# Mutating a nanobody against a plasmid stabilization protein

The target is a plasmid stabilization protein from Betaproteobacteria: MRVRFLEVARQEIAEAAEYYAAISPKLGQAFKWELRQMLRRVATMPTAWPPAGEGTRKCLMSRFPYLVIYAPLPDEVLVLTVGHQHRQPGYWRDRLAALKQ

The starting nanobody, numbered sequentially along its chain: EVQLVESGGGLVRAGGSLRLSCAASLRTSDYGAITMGWFRQDPGKEREFVAAILLNLNYSSYPDSVKGRFTISKDNARNAVYLQMNNLKPEDTAVYYCAVFLLGLSGRSSSKYWGQGTQVTVSS

All structures and binding effects here are computed predictions, not laboratory measurements.

## Serine in place of Ala33

Q: The binder's Ala33, in CDR1, rests against target Tyr19. What is the binding verdict on serine here?

A: Unfavorable: predicted binding is weaker, so the starting nanobody remains the working design. Serine keeps that contact and hydrogen-bonds to target His84, while binder Leu105 loses its backbone bond to that histidine. The site may prefer a nonpolar group.

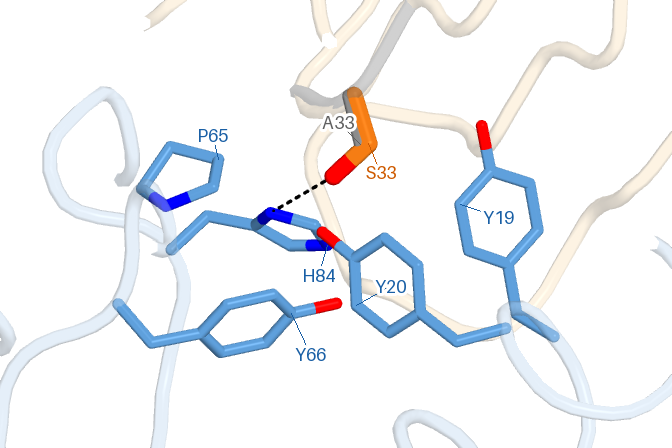
Serine (orange) in place of Ala33 (gray), with target Tyr19, Tyr20, Pro65, Tyr66 and His84 (blue). Only one of the repeated predictions is pictured each time, with dashes for its possible hydrogen bonds; the text counts only contacts that most of the models share.

## Leucine in place of Phe101

Q: Phe101 in CDR3 lies against target Tyr19 and Ile23 and makes a backbone hydrogen bond to Tyr19. Would leucine make a stronger or weaker candidate?

A: Much weaker, the prediction suggests, and phenylalanine stays. No reliable binding pose emerges. Leucine probably cannot replace the ring's broad packing surface.

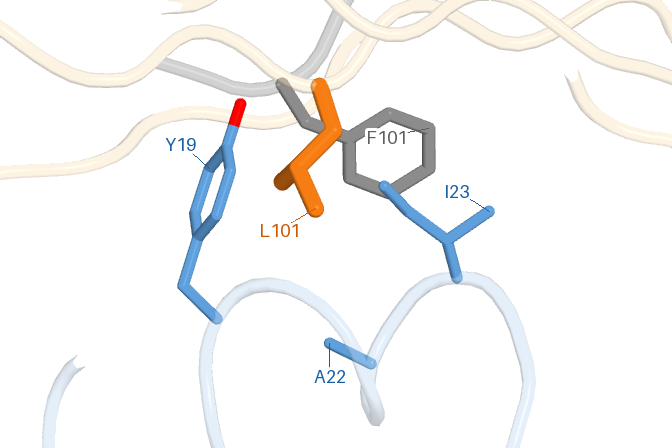
Leucine in place of Phe101, with target Tyr19, Ala22 and Ile23.

## Leucine in place of Ile34

Q: Ile34 in CDR1 only grazes target Tyr19. Would a leucine variant bind better or worse than the working design?

A: Neither; predicted binding is about the same, and isoleucine stays. Leucine's contact is equally faint, which likely explains the tolerance.

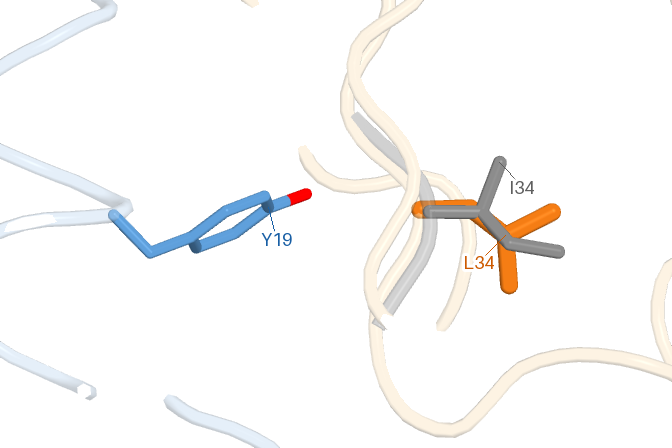
Leucine in place of Ile34, with target Tyr19.

## Proline in place of Gly107

Q: Gly107 in CDR3 brushes target Glu15 and His84. Does the binder gain or lose affinity with proline?

A: Neither gain nor loss is predicted, so glycine remains. Proline brushes only Glu15. Binder Leu105 loses its backbone bond to His84, while binder Lys67 no longer sits near the like-charged target Lys26. These effects may be small or may cancel.

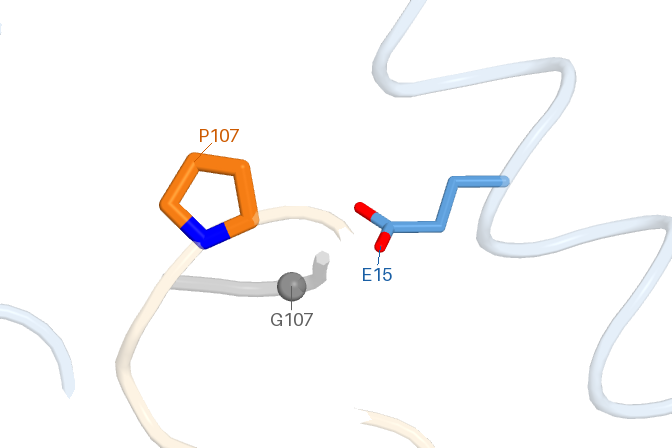
Proline in place of Gly107, with target Glu15 and the old binder laid onto the new pose.

## Tyrosine in place of Gly32

Q: Gly32 in CDR1 lightly touches target Pro65, His84 and His86. Where does a tyrosine variant stand against the working design?

A: Far behind in predicted binding, and it is dropped. The complex cannot be modelled with confidence. There may be no room for a side chain, or the loop may need glycine's backbone freedom.

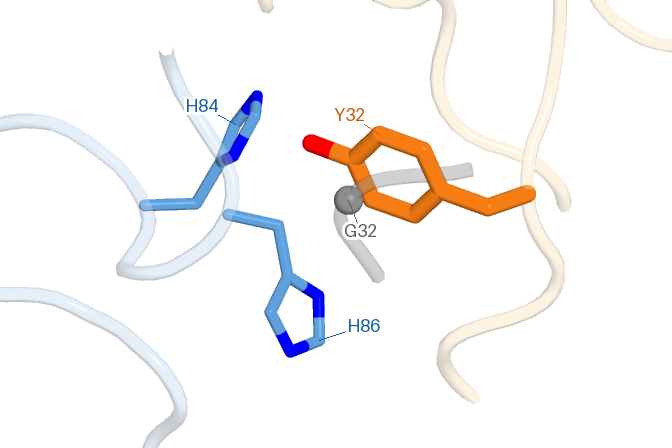
Tyrosine in place of Gly32, laid onto the earlier design's pose, with target His84 and His86.

## Valine in place of Ile34

Q: Binder Ile34 scarcely reaches target Tyr19. What is the verdict on the smaller valine?

A: Indifferent: no real change is predicted, and isoleucine stays. Valine also just grazes Tyr19, suggesting that this side chain adds little to the interface.

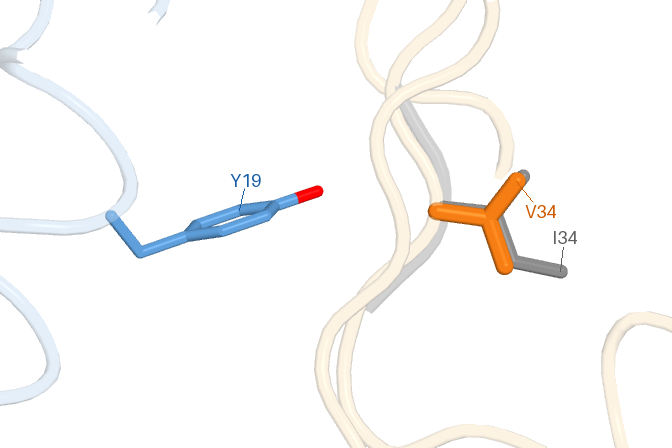
Valine in place of Ile34, with target Tyr19.

## Aspartate in place of Asn58

Q: Asn58 in CDR2 has no consistent contact with the target. Would aspartate make a stronger or weaker candidate?

A: Stronger, by prediction, and Asp58 joins the working design. It has no consistent contact either, although binder Arg108 now leans on target Glu15. The negative charge might suit a surface bearing target Arg63 and Lys26, but the contacts do not directly explain the gain.

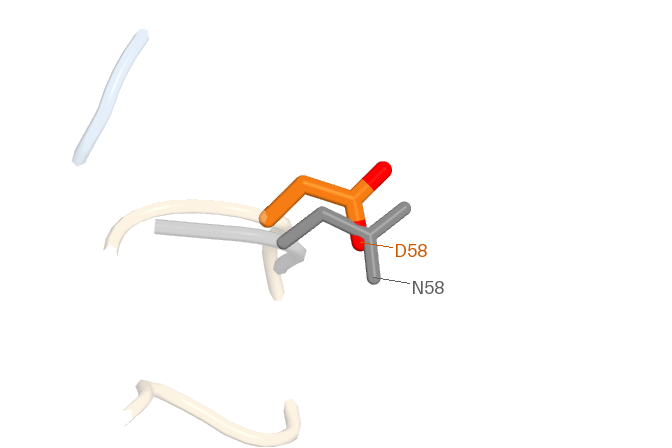
Aspartate in place of Asn58, with no target residue close enough to draw.

## Leucine in place of Phe101, alongside Asp58

Q: Binder Phe101 still meets target Tyr19 and Ile23. With Asp58 present, would a leucine variant bind better or worse?

A: Far worse than the working design, as modelled, so phenylalanine stays. Again no dependable pose appears, suggesting that Asp58 cannot compensate for the missing ring.

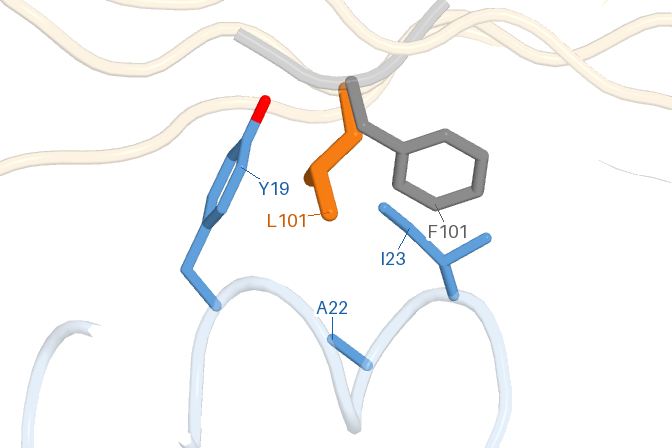
Leucine in place of Phe101, with target Tyr19, Ala22 and Ile23.

## Valine in place of Ala33

Q: Binder Ala33 packs against target Tyr19 alone. Does valine bring a gain or a loss of affinity?

A: It gains predicted affinity, and Val33 is carried forward with Asp58. Valine reaches target Tyr19, Pro65, Tyr66 and His84, though binder Tyr59 loses touch with target Ala30. Its branched, nonpolar side chain probably fills a pocket that alanine underfills and serine's hydroxyl suits poorly.

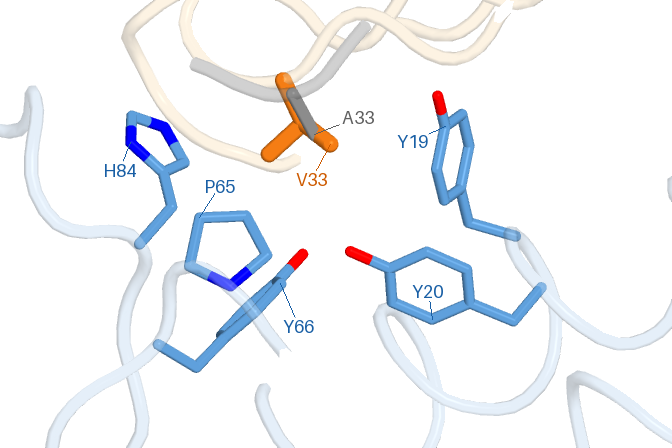
Valine in place of Ala33, with target Tyr19, Tyr20, Pro65, Tyr66 and His84.

## Glutamine in place of Gly107

Q: Binder Gly107 skims target Glu15 and His84. Where does a glutamine variant stand?

A: Level with the working design in predicted binding, so it is not adopted. Glutamine finds no lasting partner on the target, and its polar side chain presumably stays in water.

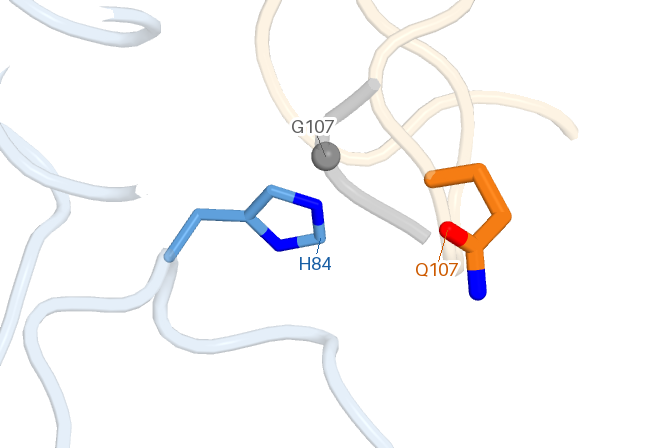
Glutamine in place of Gly107, with target His84.

## Phenylalanine in place of Tyr59

Q: Tyr59 in CDR2 sits against target Leu27, Arg63 and Phe64 and hydrogen-bonds to Arg63. What is the verdict on phenylalanine?

A: Indifferent: computed binding hardly changes, and tyrosine stays. Phenylalanine keeps the packing without the hydrogen bond, so the ring seems to matter more than the hydroxyl.

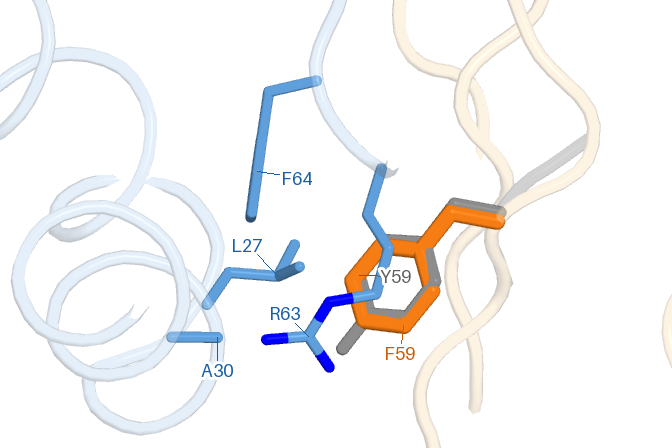
Phenylalanine in place of Tyr59, with target Leu27, Ala30, Arg63 and Phe64.

## Leucine in place of Ser106

Q: Ser106 in CDR3 makes a backbone hydrogen bond to target Arg87. Would leucine make a stronger or weaker candidate?

A: Neither; the predictions are equivalent, and serine stays. Leucine keeps the bond, probably because it does not depend on this side chain.

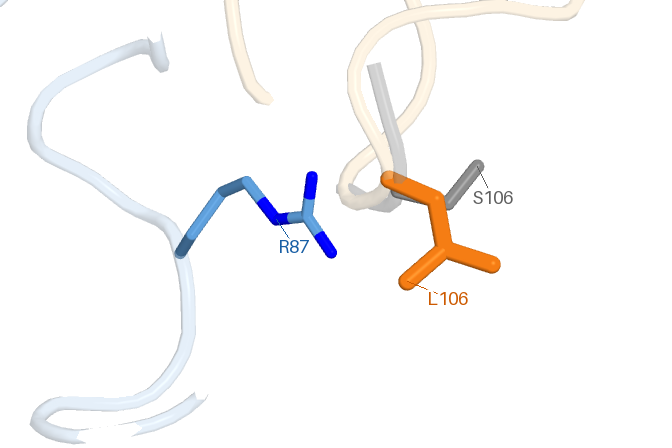
Leucine in place of Ser106, with target Arg87.

## Leucine in place of Gly32

Q: In the working design, Gly32 now makes a backbone hydrogen bond to target His86. Would a leucine variant bind better or worse?

A: Far worse, by prediction, and glycine remains. As with tyrosine, no trustworthy pose emerges, consistent with crowding or a strained loop.

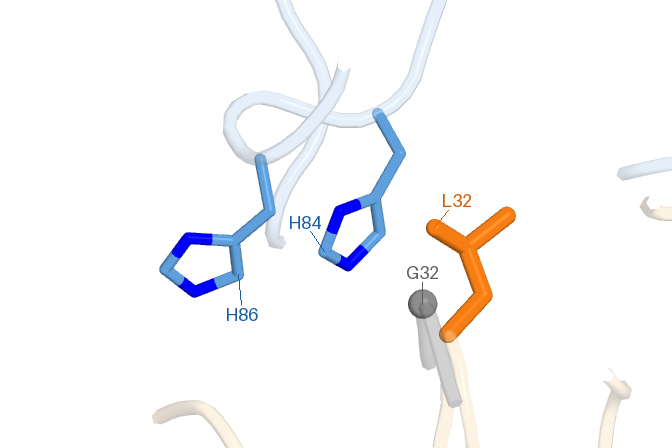
Leucine in place of Gly32, with target His84 and His86.

## Aspartate in place of Gly32

Q: Binder Gly32 has that same backbone bond to target His86. Does the short, charged aspartate gain or lose affinity?

A: It loses a great deal of predicted affinity and is discarded. Aspartate presses against target His84 and forms a backbone bond to it. However, binder Gly104 and Leu105 lose their backbone bonds to His84, as does Ser106 to target Arg87. The new side chain appears to displace CDR3.

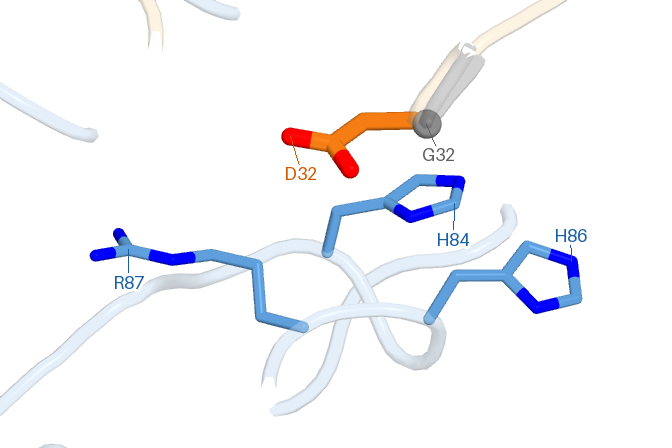
Aspartate in place of Gly32, with target His84, His86 and Arg87.

## Proline in place of Leu103

Q: Leu103 in CDR3 leans on target Tyr19. Where does a proline variant stand?

A: Far behind the working design in modelled binding, so leucine stays. Proline still meets Tyr19, but binder Val33 no longer does. Hydrogen bonds from binder Gly32 to target His86 and from binder Tyr59 to target Arg63 also vanish. Proline's constrained backbone may reshape CDR3 and shift the other loops.

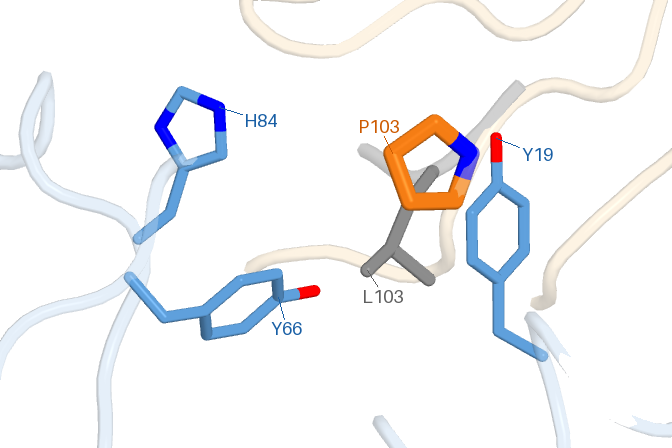
Proline in place of Leu103, with target Tyr19, Tyr66 and His84.

## Glycine in place of Val33

Q: Binder Val33 sits among target Tyr19, Pro65, Tyr66 and His84. What is the verdict on glycine?

A: Unfavorable: predicted binding is much weaker, and valine stays. The binder cannot be placed reliably. Removing the side chain likely empties the pocket and may loosen CDR1.

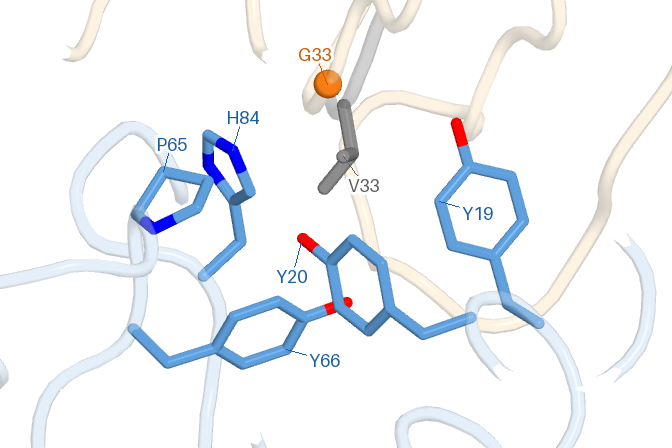
Glycine in place of Val33, with target Tyr19, Tyr20, Pro65, Tyr66 and His84.

## Glycine in place of Leu57

Q: Leu57 in CDR2 rests on target Arg63, Phe64 and Pro65. Would glycine make a stronger or weaker candidate?

A: Stronger, the prediction suggests, and Gly57 joins Val33 and Asp58. Glycine only grazes Arg63, but binder Asp58 now forms a backbone-to-backbone hydrogen bond with that arginine. Binder Tyr59 regains target Ala30 and loses its hydrogen bond to Arg63. A smaller, more flexible residue may let the two main chains pair.

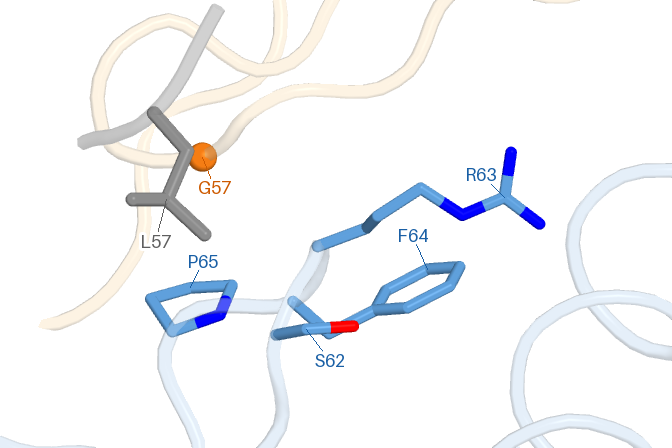
Glycine in place of Leu57, with target Ser62, Arg63, Phe64 and Pro65.

## Asparagine in place of Gly32

Q: Binder Gly32 now just brushes target His84 and His86. Would an asparagine variant bind better or worse?

A: Worse than the working design, as computed, so glycine stays. Asparagine and binder Leu103 both settle against His84, but the backbone bonds from binder Gly104, Leu105 and Ser106 disappear. A neutral residue disrupts the same bonds as aspartate, so charge alone is unlikely to be the problem.

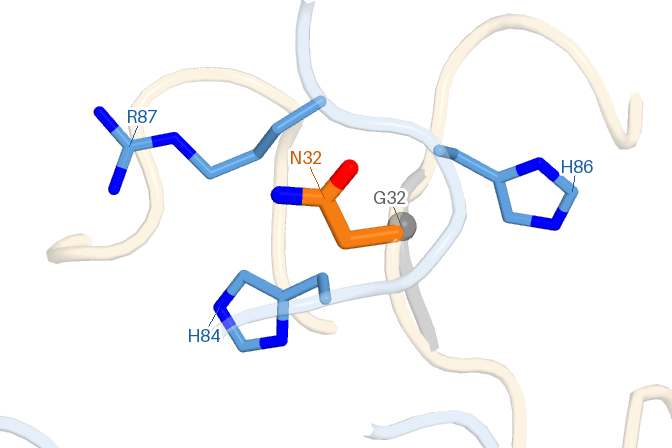
Asparagine in place of Gly32, with target His84, His86 and Arg87.

## Glycine in place of Asn56

Q: Asn56 in CDR2 lies against target Pro65. Does glycine gain or lose affinity?

A: Neither is predicted, and asparagine stays. Glycine hardly reaches Pro65, and binder Val33 loses its contact there too, suggesting that this packing contributes little.

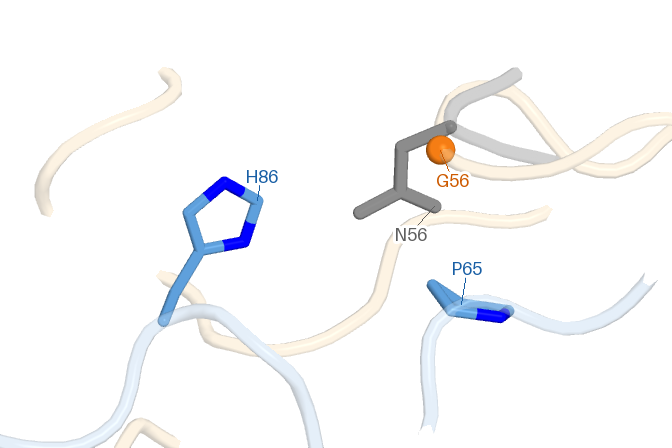
Glycine in place of Asn56, with target Pro65 and His86.

## What the target wants from a binder

The best design has valine in place of Ala33, glycine in place of Leu57 and aspartate in place of Asn58. Its interface is confidently modelled, and its predicted binding is far better than the starting nanobody's.

Its sequence: EVQLVESGGGLVRAGGSLRLSCAASLRTSDYGVITMGWFRQDPGKEREFVAAILLNGDYSSYPDSVKGRFTISKDNARNAVYLQMNNLKPEDTAVYYCAVFLLGLSGRSSSKYWGQGTQVTVSS

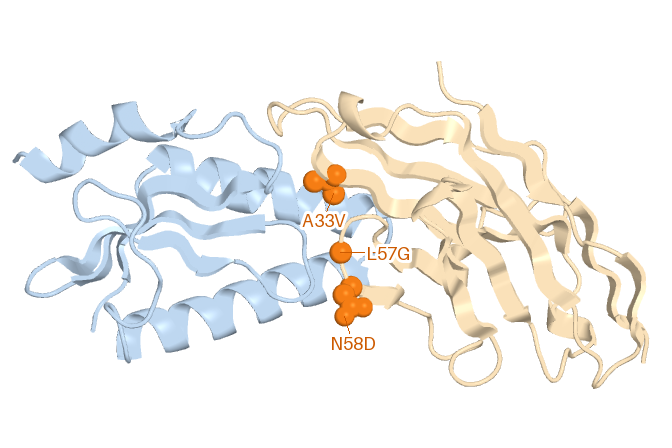
The final complex, with the target pale blue, the binder pale orange and the side chains that differ from the start as orange spheres.

The predictions favor nonpolar packing around the target helix bearing Tyr19 and Ile23. On the binder, this means a compact, branched valine at 33, an aromatic ring at 101 and leucine rather than proline at 103.

Along the target's Arg63 to Pro65 loop, they favor binder Gly57 and Asp58, which together pair with the target backbone, and an aromatic ring at 59, whose hydroxyl is optional. Near target His84 and Arg87, they favor glycine at binder position 32, apparently to preserve CDR3's backbone hydrogen bonds.

The final model also has binder Thr35 hydrogen-bonded to target Tyr19, binder Leu54 against target Tyr20, Leu27 and Phe64, and salt bridges from binder Asp64 and Arg108 to target Lys26 and Glu15, respectively. No mutation tests these directly.

The mutations tried at binder positions 34, 56, 106 and 107 make little predicted difference. What the predictions discourage is adding a side chain at 32, using serine or glycine at 33, removing the ring at 101 and putting proline at 103.